# Side-chain changes in a nanobody against a bacterial nucleotidyl transferase domain

The binder covered a mixed surface on a bacterial polymerase nucleotidyl transferase domain-containing protein, where hydrophobic strand and helix residues lay beside acidic side chains. All structures and binding effects described here were computational predictions, not measurements.

Target sequence: MVEGVLTMQEKELKIIERFKNLVSQKVKIYELRIFGSRVRGNATEESDLDVFLVVYRLDHSTEKYISDCAWEAGFPEDIIIIPVTISLDTLRNSPIRESVFIKNVYREGIAV

Starting nanobody: EVQLVESGGGLVQAGGSLRLSCVASGITSYSNITAWYRQPPGNERDWVATIMSRNTDYADSVKGRFTVSRDNAKNTLYLQMNSLEPEDTATYYCWDSRDNIWGQGTLVTVSS

Residues are numbered sequentially along each chain, without an antibody numbering scheme. Each variant was compared with the parent sequence, the best design up to that point.

## Y30I

The Y30I variant showed essentially unchanged predicted binding. In CDR1, tyrosine had only grazed target V84, and isoleucine made no lasting contact, so the ring appeared dispensable. Binder S31 lost its backbone hydrogen bond with target T85, while binder N32 gained a bond to the backbone of target P83. The change was not retained.

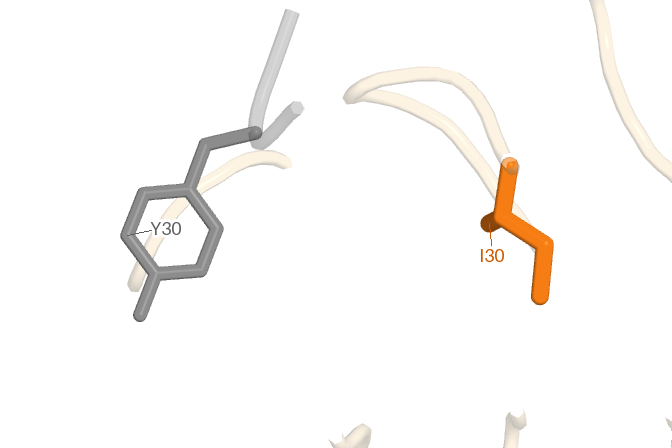
Y30I, with the old binder overlaid on the new pose, the old side chain gray and the new one orange; target residues, blue in close-ups, are too distant to appear. Throughout, dashed lines are the polar contacts of just the one model drawn; the text goes by what most predictions agree on, which may be fewer bonds.

## N55G and D57N

In this model, N55G with D57N appeared to leave the binder worse at binding the target. Both CDR2 residues had made light contacts, N55 with target F35 and D50, and D57 with target V100 and F101. The variant could not be placed reliably and was discarded. Removing a polar side chain and a charge may have weakened this edge of the interface.

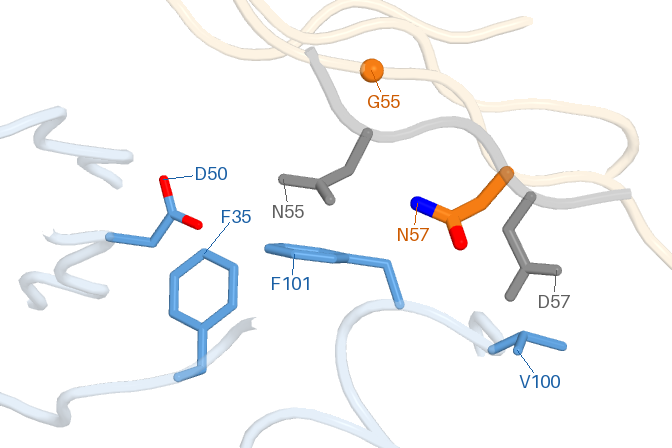
N55G and D57N with target F35, D50, V100 and F101.

## S97Y

According to the prediction, S97Y made the binder much worse at holding the target. The small CDR3 serine had rested against target I86, whereas the tyrosine variant had no dependable binding arrangement. There was probably too little room for an aromatic ring, and serine was kept.

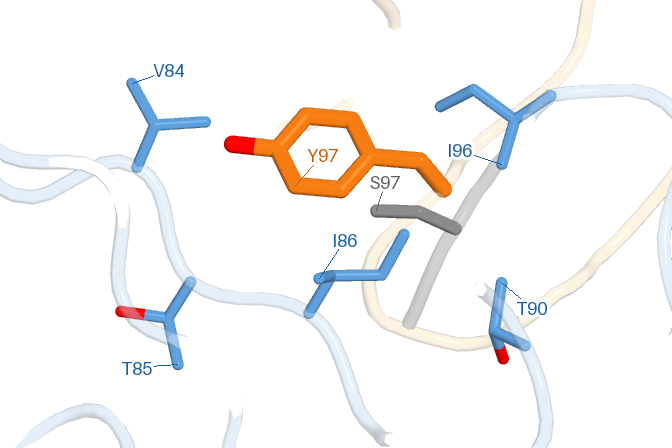
S97Y with target V84, T85, I86, T90 and I96.

## S29F and M52Y

The variant with S29F and M52Y showed better predicted binding and became the parent sequence. In CDR2, Y52 lay against target F35, V84 and F101 as methionine had, and its ring plausibly suited this aromatic patch. Position 29 in CDR1 had no stable contact before or after. Binder I33 also reached target F101, and binder R98 reached target D59. Neither change was tested alone.

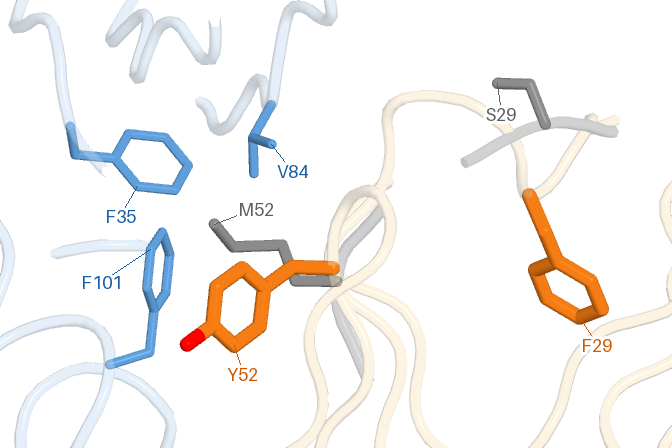
M52Y and S29F with target F35, V84 and F101.

## S31D, Y52N and R98K

In this model, combining S31D, Y52N and R98K left the binder far worse at binding the target, with no reliable placement. Binder S31 had shared a backbone hydrogen bond with target T85, Y52 had covered the aromatic patch, and R98 in CDR3 had formed a salt bridge with target E63. Asparagine offers much less hydrophobic surface than tyrosine, and lysine keeps arginine's charge without its broad hydrogen-bonding group. Any of the three could have contributed, and none was kept.

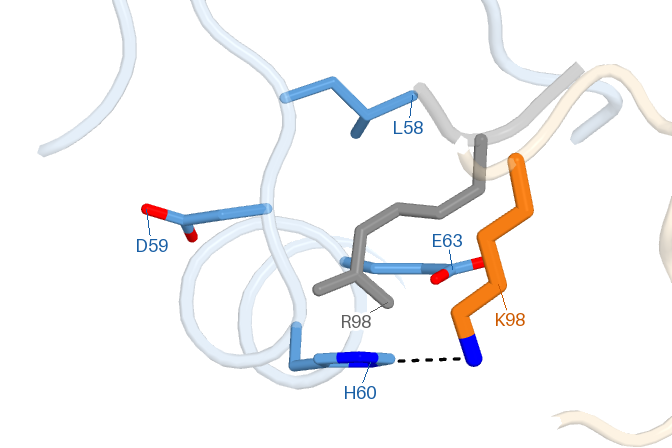
R98K with target L58, D59, H60 and E63.

## S97L

According to the prediction, S97L made the binder much worse at holding the target and was rejected. Serine's contact with target I86 gave way to an uncertain binding arrangement. Leucine would chemically suit an isoleucine neighbor, so this result, like that for tyrosine, suggested a size limit.

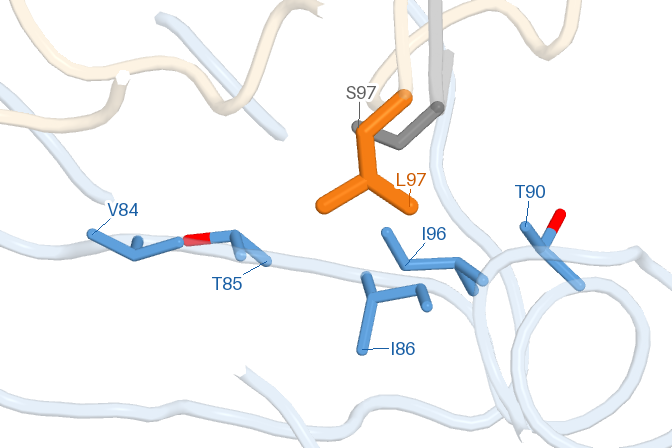
S97L with target V84, T85, I86, T90 and I96.

## I33T and W95F

The variant with I33T and W95F showed far poorer predicted binding and no well-defined complex. I33 in CDR1 had nestled among target V84, I86, I96 and F101, while W95 in CDR3 had covered target T90 and I96. Both changes reduced nonpolar surface, which probably left the center of the interface underfilled. Both were dropped.

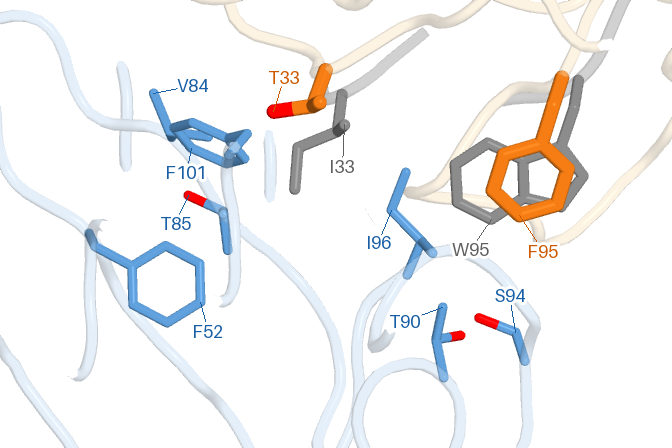
I33T and W95F with target F52, V84, T85, T90, S94, I96 and F101.

## S53G

In this model, S53G appeared to leave the binder better at binding the target, and the variant became the parent sequence. The CDR2 serine had hydrogen-bonded to target D50, whereas glycine only brushed target I82 and V84. Binder S31 gained packing against target T85. Since the improvement came despite a lost hydrogen bond, glycine's small size or backbone freedom may have let the loops settle more favorably.

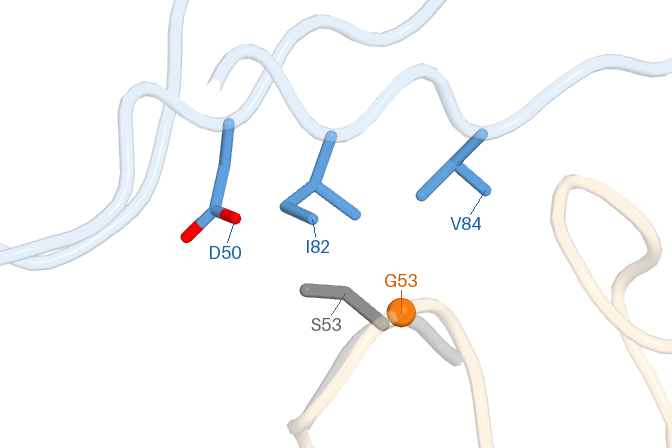
S53G with target D50, I82 and V84.

## N32S

According to the prediction, N32S made the binder no better or worse at holding the target. The CDR1 asparagine had sat loosely by target E63 and T85. With serine, the backbone hydrogen-bonded to E63, and binder S31 also bonded to that glutamate. These additions brought no evident benefit, and the parent sequence was retained.

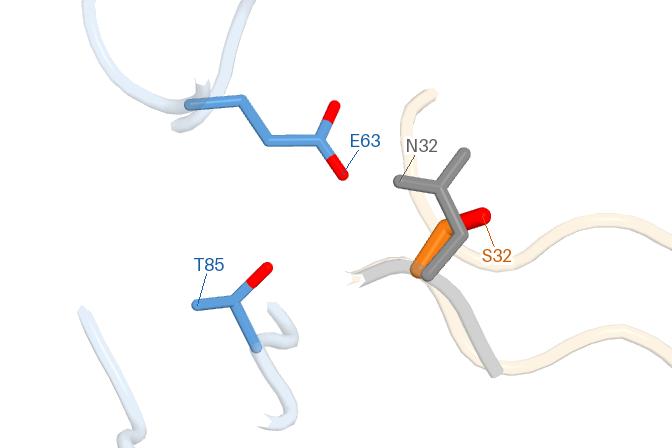
N32S with target E63 and T85.

## S31L, I33R and S97N

The variant with S31L, I33R and S97N showed much poorer predicted binding, could not be positioned with confidence and was discarded. Both serines had hydrogen-bonded to target T85, and I33 had occupied the hydrophobic patch around target I86 and I96. Burying arginine's charge there would probably be costly, and the other changes added bulk beside the target strand. Their separate effects were unresolved.

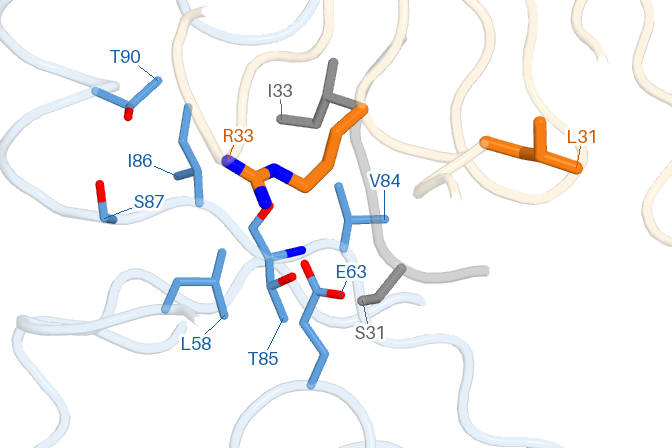
I33R and S31L, overlaid on the earlier design's pose, with target L58, E63, V84, T85, I86, S87 and T90.

## I27T

In this model, I27T left the binder about equally able to bind the target. Isoleucine at this CDR1 position had no persistent contact, while threonine hydrogen-bonded to target E63. A peripheral bond competes with water and may have added little. The parent sequence stayed as it was.

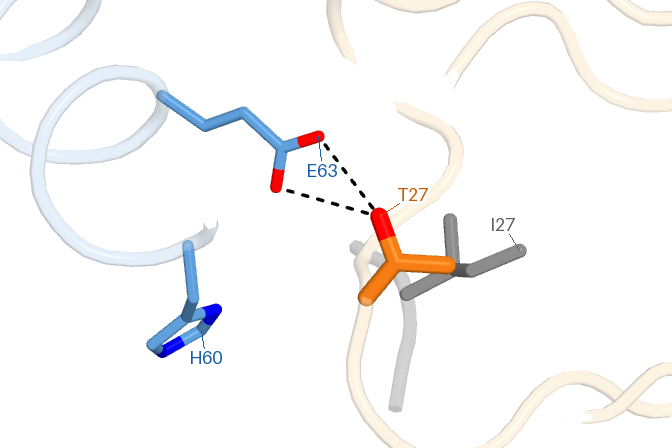
I27T with target H60 and E63.

## Y30G and I33T

According to the prediction, Y30G with I33T made the binder far worse at holding the target, leaving its placement unresolved. In this parent sequence, Y30 had lain against target S67 and P83, and I33 against the central hydrophobic patch. Every replacement of I33 had accompanied a large loss, suggesting a need for its nonpolar bulk, although glycine could also have loosened CDR1. Neither change was kept.

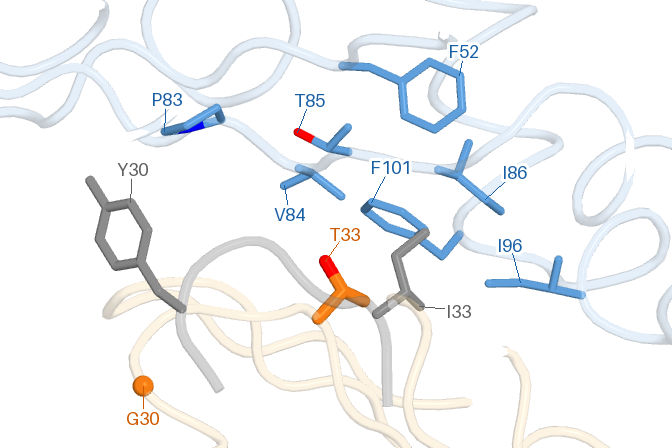
I33T and Y30G with target F52, P83, V84, T85, I86, I96 and F101.

## T50Y and G53D

The variant with T50Y and G53D showed far poorer predicted binding and was rejected. In CDR2, threonine's faint contact with target I96 was lost, and tyrosine found no steady partner. D53 packed against target I82 but brought its negative charge close to target D48, a likely source of repulsion. Binder S31 also lost its hydrogen bonds and packing with target T85.

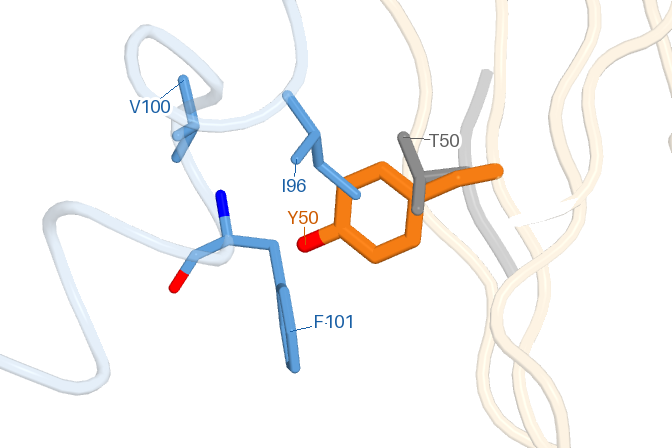
T50Y with target I96, V100 and F101.

## G53D and R54I

In this model, G53D with R54I left the binder much worse at binding the target, with no trustworthy arrangement of the complex. G53 had lightly touched target I82 and V84, and R54 had formed a salt bridge with target D48. The pair removed a positive charge and added a negative one beside an acidic loop, which probably explained the loss. The variant was discarded.

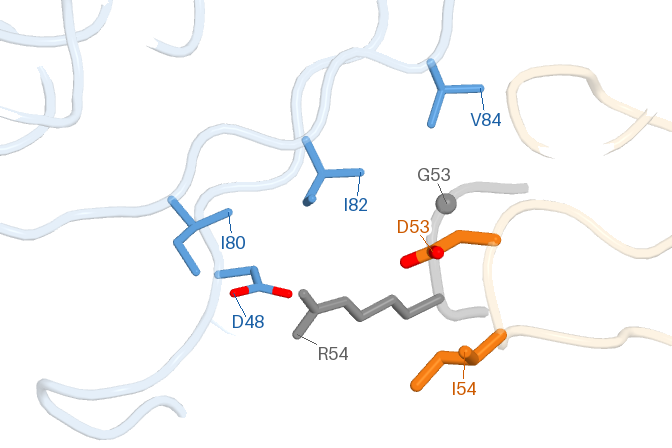
G53D and R54I with target D48, I80, I82 and V84.

## N32T

According to the prediction, N32T made the binder no better or worse at holding the target. Threonine, like asparagine, only skimmed target E63 and T85. The position appeared to accept several small polar residues, and the change was not carried forward.

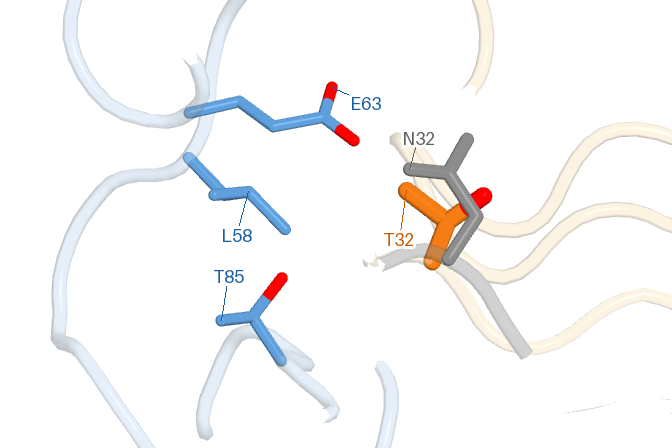
N32T with target L58, E63 and T85.

## I27T, N32S and S97A

The variant with I27T, N32S and S97A showed better predicted binding and became the parent sequence. T27 had no steady contact. S32 packed against target V84, hydrogen-bonded to the backbone of target T85 and bonded through its own backbone to target E63. A97 kept the contact with target I86 but lost serine's bond to the T85 backbone. Binder R54 gained contact with target I82, while binder Y30 and S31 lost contacts, including the S31 backbone bond with T85.

I27T and N32S had each been neutral alone, which pointed to alanine or to the combination. A small nonpolar group plausibly fitted against I86 where larger residues had not.

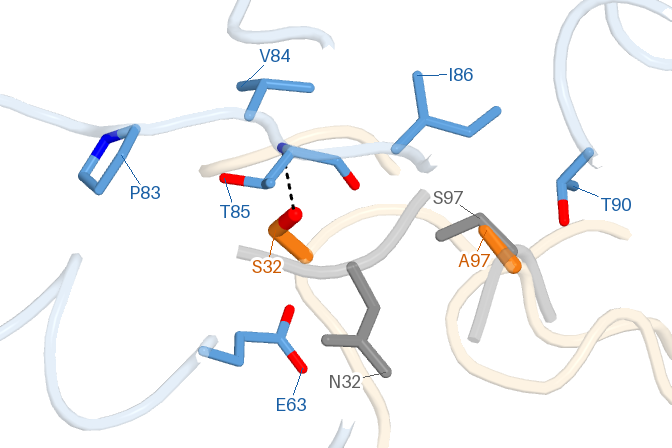
N32S and S97A with target E63, P83, V84, T85, I86 and T90.

## Y30I and N55G

In this model, Y30I with N55G appeared to leave the binder worse at binding the target. Position 30 had no stable contact either way, but glycine removed the hydrogen bond from N55 to target D50. New bonds from binder A97 and N100 to target T90 and N93, respectively, did not compensate. Y30I had been neutral in the starting design, so N55G was the likelier cause. Neither was retained.

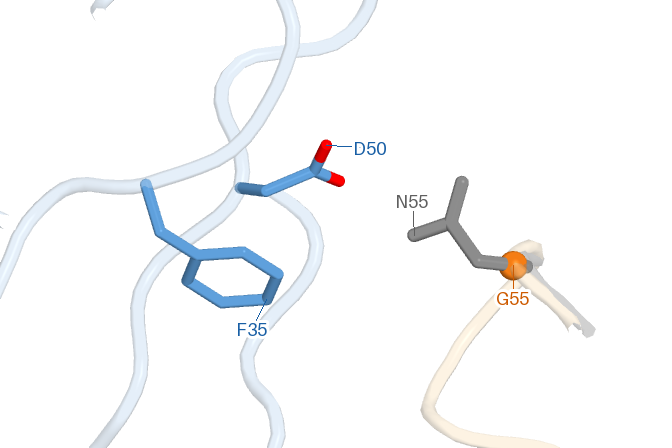
N55G with target F35 and D50.

## S31N

According to the prediction, S31N made the binder worse at holding the target, and serine was kept. Serine had grazed target E63, and asparagine added only glancing contacts with target S67 and P83. Binder S32 lost its hydrogen bonds to target E63 and T85, and packing shifted around binder Y52 and R54. The larger side chain may have displaced CDR1 from the target strand.

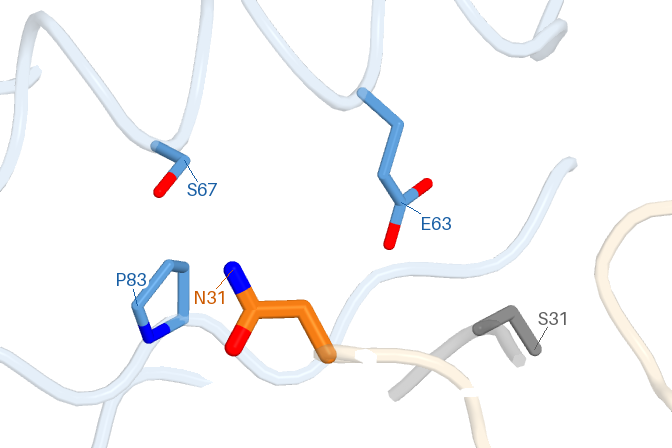
S31N, with the old binder overlaid on the new pose, beside target E63, S67 and P83.

## T28I and Y30I

The variant with T28I and Y30I showed essentially unchanged predicted binding. In CDR1, I28 packed against target H60 and bonded to it through the backbone, where threonine had made slight contact. Position 30 remained unengaged. Binder A97 gained a backbone bond to target T90, but binder D57 lost its bond to the backbone of target F101. These effects may have balanced, and the parent sequence was retained.

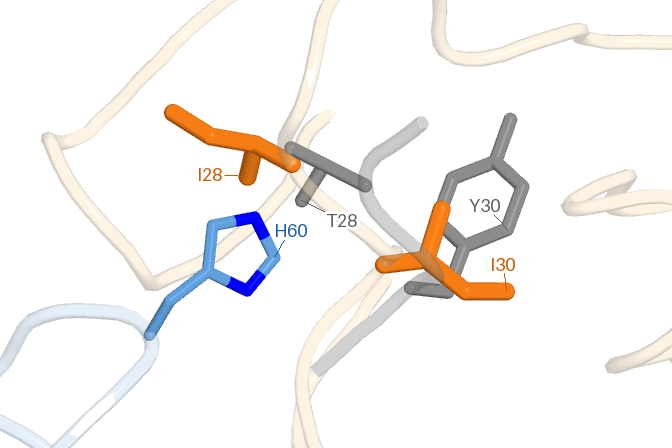
T28I and Y30I with target H60.

## The final design and the target's preferences

The best design carried I27T, S29F, N32S, M52Y, S53G and S97A. Its predicted binding was far better than that of the starting nanobody, and its interface was modelled with confidence.

Final sequence: EVQLVESGGGLVQAGGSLRLSCVASGTTFYSSITAWYRQPPGNERDWVATIYGRNTDYADSVKGRFTVSRDNAKNTLYLQMNSLEPEDTATYYCWDARDNIWGQGTLVTVSS

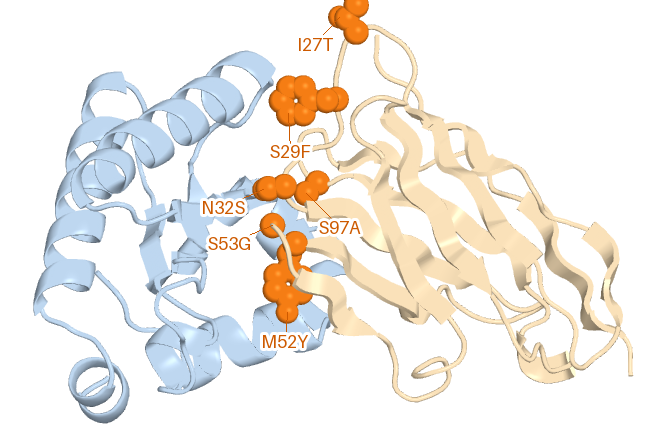
The final complex, with the target pale blue, the binder pale orange and side chains differing from the start as orange spheres.

The predictions favored a hydrophobic center. Binder I33 met target V84, I86, I96 and F101, binder Y52 met target F35 and F101, and binder W95 covered target T90, S94 and I96. Framework residues Y37, W47 and W102 extended this surface over target P95, S99 and V100, and binder F29 rested on target H60.

Around that center, the favored design paired binder R54 and R98 with target D48 and E63, and binder N55 hydrogen-bonded to target D50. Small residues were preferred near the target strand: serine at binder position 31, glycine at 53, and alanine or serine at 97. Binder positions 27, 28, 30 and 32 tolerated some substitution.

The predictions argued most directly against bulk at binder position 97 and asparagine at 31. Combined changes also suggested avoiding polar residues at 33, a negative charge at 53, and loss of the aromatic residues, arginines or N55 that lined the interface.